# Reading a minibinder interface on a VCBS repeat protein

A tyrosine sat at the second position of the target chain, offering a binder both backbone hydrogen bonds and an aromatic ring. The target was a VCBS repeat protein from Pelolinea submarina, possibly a single domain, and the minibinder had 74 residues.

Target: MYVLPSTGAAFGAAQKWSDGVCQQGCFYADVTGDGLADFIAHDNDGLNVLPSTGSSFGPYSNWSGGPVACDEGCYFADADGDGKADFIAQDMDGIYVLLSNGSSFGAPANCTNGTTVLCDLGCFLGDVTGNGAADFIAQDDDGIWVVPAQ

Starting binder: GVKIKSIRLKFQQNGHDQDVDVEVVDEDGGPPRLFHALLTPKRLIIAQQYYNYDDEDDLLEIVEAIAAAIAALQ

The structures were computed rather than measured, so every binding effect is a prediction.

The binder's fourth strand paired with the target's first, which carried that tyrosine, Y2. The binder's helix lay over target Y2 and F11, and its third strand met target F11, C26 and Y28. Each trial mutated the baseline, the best binder so far.

## Trial 1: R43W and I46R

In the fourth strand, R43 touched target V3 and hydrogen-bonded to G54's backbone; I46 paired with target Y2 and touched L4. Carrying both mutations, the binder was predicted to bind far more weakly. No reliable pose emerged. A bulky ring and a charge beside hydrophobic L4 could each have disrupted strand pairing.

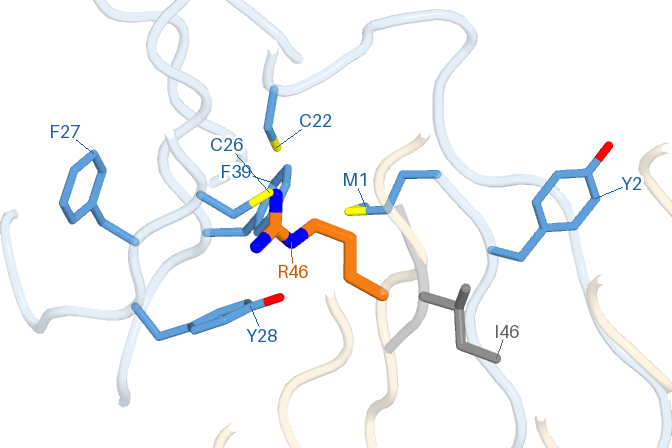
I46R overlaid on the earlier pose near target M1, Y2 and F39, with the old side chain gray, the new orange and target residues blue. Each close-up shows one of several predicted models, with close polar atoms joined by dashes; only those that persist from model to model count as bonds in the text.

## Trial 2: A47P and Y50G

Fourth-strand A47 rested on target M1 and F39, and loop residue Y50 on target Q23. The variant came out level with the baseline in predicted binding and was not kept. Proline met target C26 and F39, while glycine grazed C22. Fresh contacts elsewhere may have offset a lost backbone bond to target Q23.

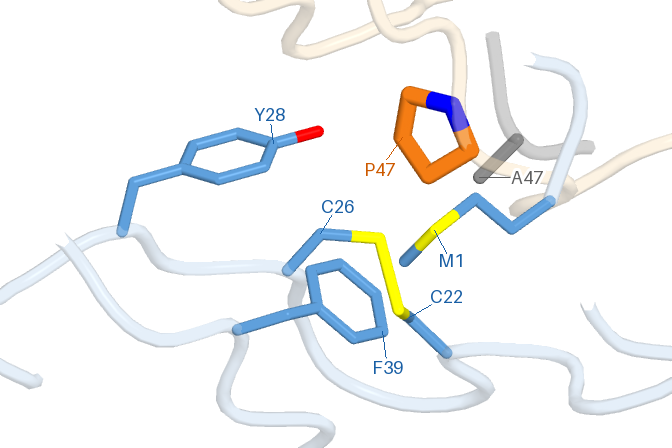
A47P beside target M1, C26 and F39.

## Trial 3: K10L and H36K

First-strand K10 had no lasting target contact; third-strand H36 lay against target C26 and Y28. Predicted affinity improved, and this became the baseline. K36 kept that packing and added a hydrogen bond from its backbone to target Y28, whose own backbone now bonded to binder N14. These bonds plausibly helped, although L10, still off the interface, may have contributed.

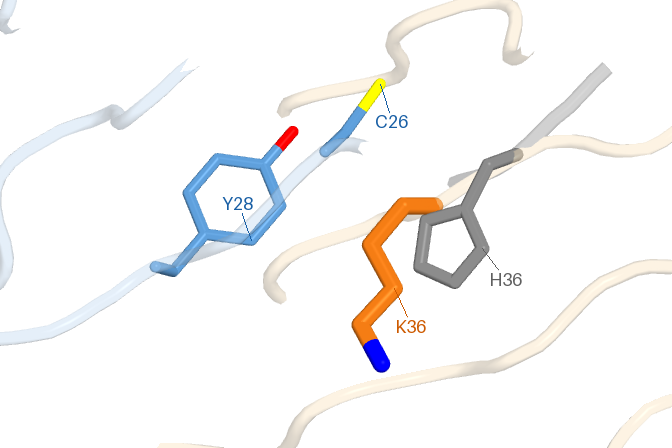
H36K beside target C26 and Y28.

## Trial 4: A47V and E56L

A47 now touched target C26 and F39, and helix residue E56 formed a salt bridge with target K16. The predicted call was reduced binding. Valine added target M1, but leucine only brushed Y2 and K16. Losing the charge pair was a likely cost, though valine's branching could also have mattered.

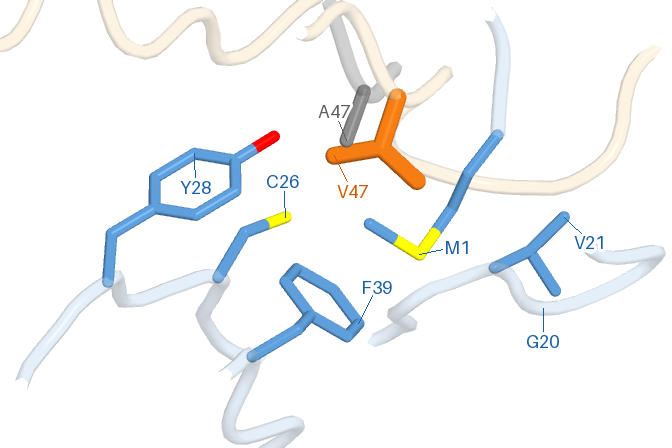
A47V beside target M1, C26 and F39.

## Trial 5: Q48S and L60Y

Q48 ended the fourth strand with a backbone bond to target C22, and helix residue L60 covered target Y2. With these introduced, binding was expected to weaken. Tyrosine also reached target A14, but both S48 and binder Y50 lost their backbone bonds to C22, suggesting that the strand's end had loosened.

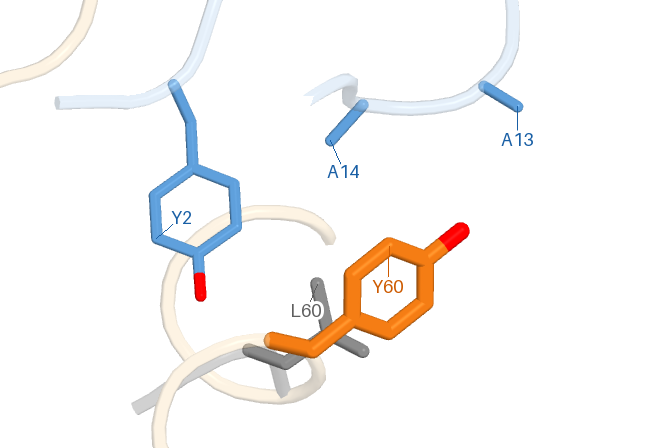
L60Y beside target Y2 and A14.

## Trial 6: L44K and L60Y

Fourth-strand L44 paired with target L4 and nestled against L4 and F11; L60 touched target Y2. Relative to the baseline, predicted binding deteriorated sharply. The complex could not be placed with confidence. L60Y had allowed a pose before, so suspicion fell on putting lysine's charge into a hydrophobic patch.

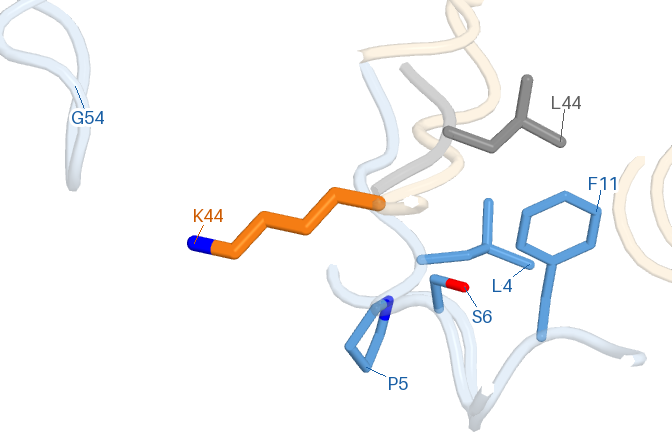
L44K overlaid on the earlier pose near target L4 and F11.

## Trial 7: N14G and A71E

First-strand N14 hydrogen-bonded to the backbone of target Y28, and helix residue A71 touched target F11. This pair probably made a weaker binder. Glycine lost the bond, and glutamate lay against target A10 and F11, nonpolar neighbours for a charge. Either could explain the decline.

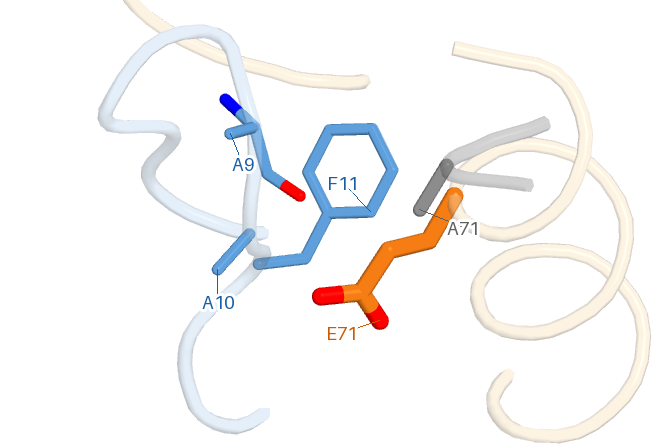
A71E beside target A10 and F11.

## Trial 8: K42E and D54L

Both sat in loops: K42 shared a backbone bond with target S6, while D54 made no persistent contact. In prediction, the variant came out far ahead and became the baseline. E42 kept the bond, and L54 stayed off the target. Binder A47 picked up target M1 and binder Q49 target C22, but other contacts vanished. The contacts did not explain so large a gain.

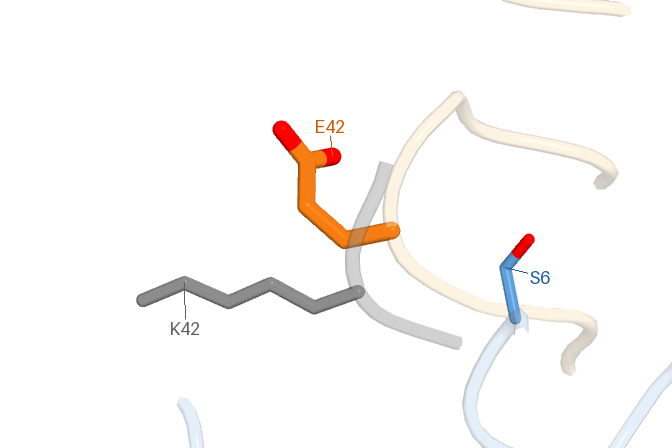
K42E beside target S6.

## Trial 9: L39M and A71V

Third-strand L39 and helix residue A71 both touched target F11. Predicted affinity diminished greatly. Both replacements still reached F11, but the binder shifted, and N14 and K36 lost their bonds to target Y28. Reshaping the packing around F11 may have displaced that neighbouring anchor.

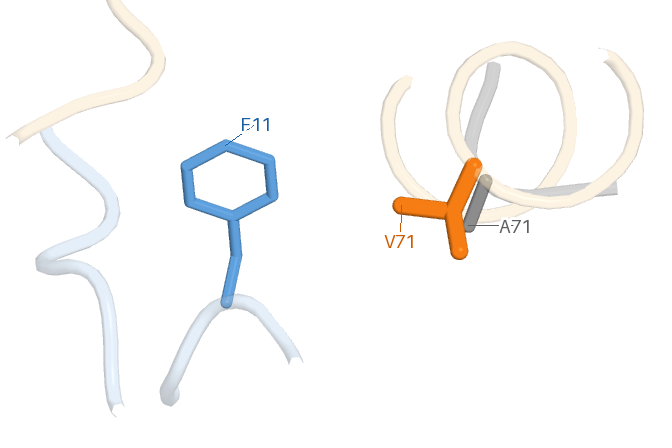
A71V beside target F11, with the old binder overlaid on the new pose.

## Trial 10: L59W and A68D

Within the helix, L59 leaned on target Y2 and A68 had no stable target contact. The prediction was much reduced binding. Tryptophan still met Y2 and aspartate stayed off the target, while the new contacts with target M1 and C22 from trial 8 disappeared. A larger ring or a poorer helix former could have unsettled the helix.

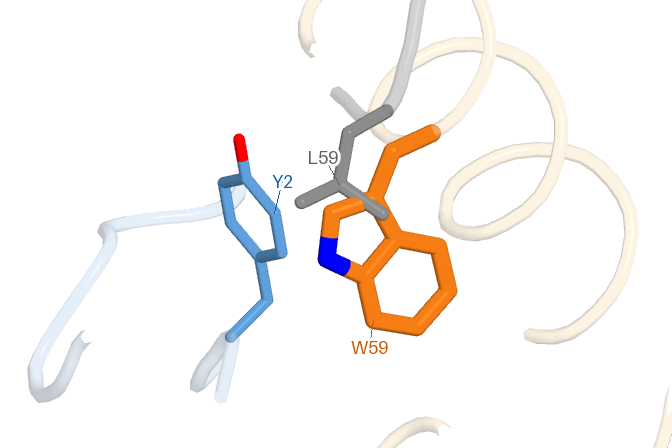
L59W beside target Y2.

## Trial 11: F35A and L39M

In the third strand, F35 did not regularly touch the target, while L39 met target F11. Binding was expected to weaken severely. No dependable pose was found. Removing phenylalanine may have undermined the binder's fold, though L39M had now accompanied two large losses.

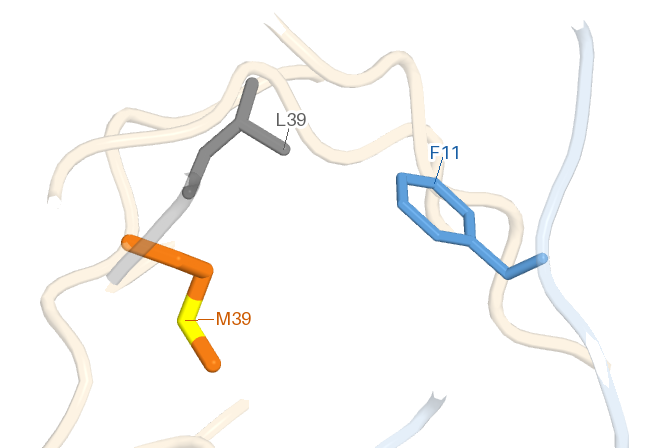
L39M overlaid on the earlier pose near target F11.

## Trial 12: Y51P and A71V

Loop residue Y51 touched target V21, and A71 touched target F11. Predicted binding persisted about unchanged, and the baseline stayed. Proline gave up V21, while valine reached target A10 as well as F11. Unless the effects cancelled, both were tolerated, making L39M the likelier cause in trial 9.

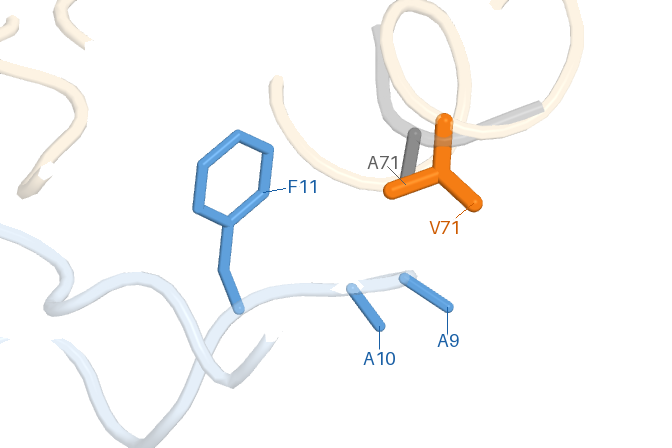
A71V beside target A9, A10 and F11.

## Trial 13: V25E and A71V

Second-strand V25 had no sustained target contact; A71 rested on target F11. Carrying these, the binder was probably far weaker. Valine again touched target A10 and F11, and E25 stayed off the interface. Given trial 12, glutamate was the stronger suspect, perhaps by destabilizing the binder's sheet.

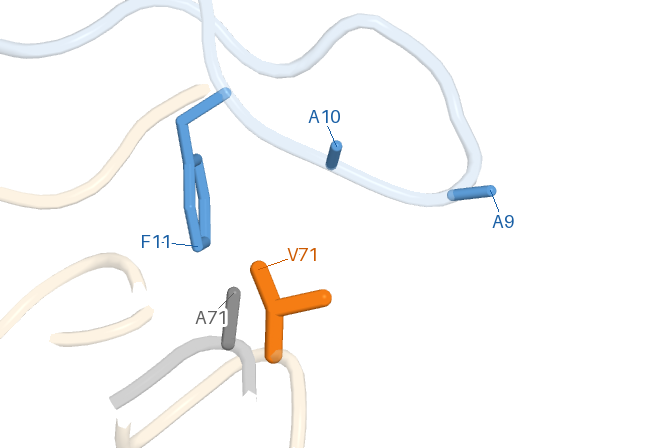
A71V near target A10 and F11.

## Trial 14: K36H and V63I

K36 lay against target C26 and Y28 and bonded to Y28; helix residue V63 touched target Y2. The variant fell far behind in predicted binding. Both replacements kept their packing, but the bonds from positions 14 and 36 to target Y28 disappeared. This mirrored trial 3 and supported a role for lysine, without clearing V63I.

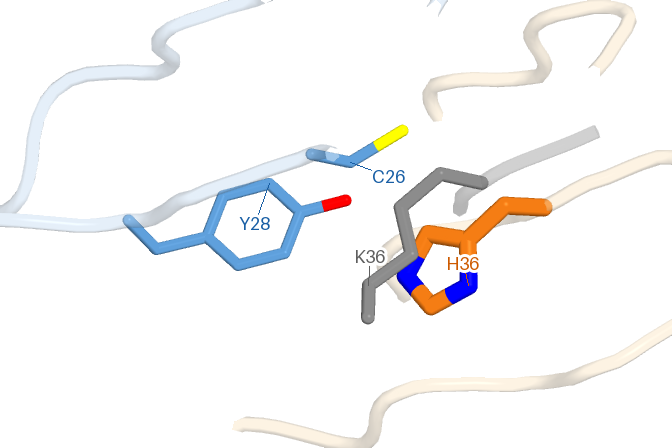
K36H beside target C26 and Y28.

## Trial 15: N14P and L38I

N14 bonded to target Y28's backbone, and third-strand L38 touched Y28. Predicted affinity diminished. Isoleucine spread across target C26, F27 and Y28, but P14 and binder K36 lost hold of Y28. The extra packing apparently could not replace those hydrogen bonds.

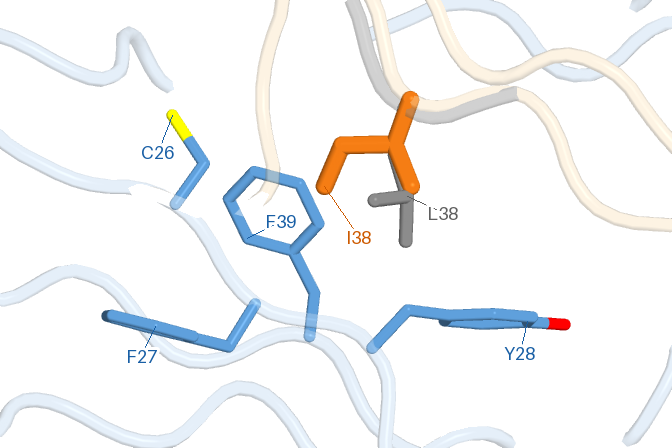
L38I beside target C26, F27 and Y28, with the old binder overlaid on the new pose.

## Trial 16: N14W and V63Q

N14 held target Y28's backbone, and V63 covered target Y2. The predicted call was greatly reduced binding. No credible pose remained. Tryptophan may have been unable to reproduce asparagine's bond, and glutamine put a polar group where a hydrophobic one had sat.

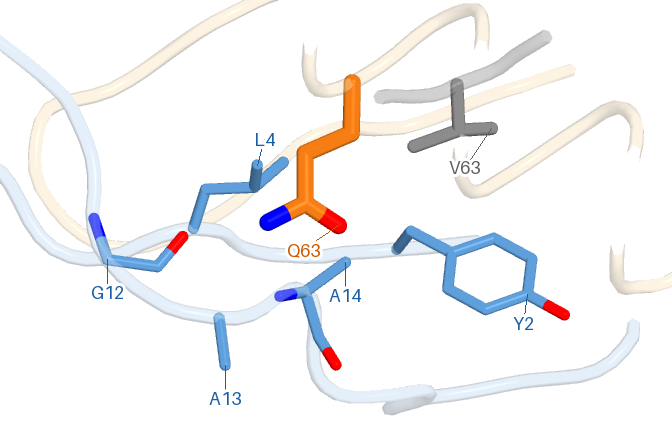
V63Q overlaid on the earlier pose near target Y2 and L4.

## What the target wants from a binder

The best design came from trial 8, carried K10L, H36K, K42E and D54L, and was predicted to bind far better than the start, with a confidently modelled interface.

Final binder: GVKIKSIRLLFQQNGHDQDVDVEVVDEDGGPPRLFKALLTPERLIIAQQYYNYLDEDDLLEIVEAIAAAIAALQ

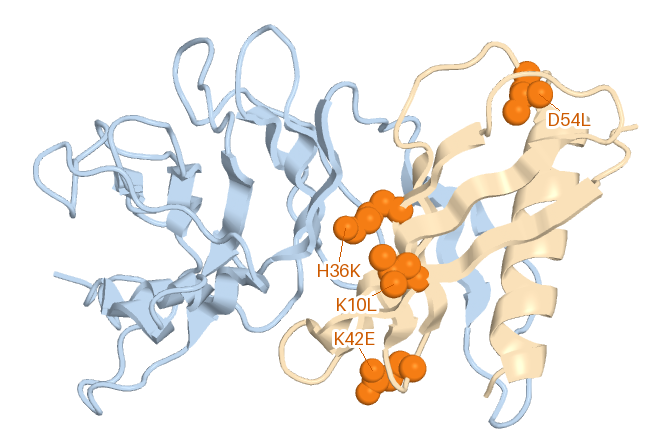
The final complex, with the target pale blue, the binder pale orange and side chains that differ from the start as orange spheres.

Because mutations came in pairs, preferences at single positions remained inferences. The predictions favored backbone bonds from binder positions 42, 44, 46 and 48 to target S6, L4, Y2 and C22, with hydrophobic side chains at 44 and 46. They favored N14 and K36 bonding to target Y28, and E56 pairing with target K16. Target Y2 suited the binder's aliphatic L59, L60 and V63, while target F11 suited leucines at 39 and 44 and alanine or valine at 71. E42 and L54 were favored together, for unclear reasons.

The predictions disfavored variants that put charges against the hydrophobic patches, large rings over target Y2 or methionine at binder position 39. They also argued against giving up the bonds to target Y28, or disturbing binder V25 and F35, which may support the fold.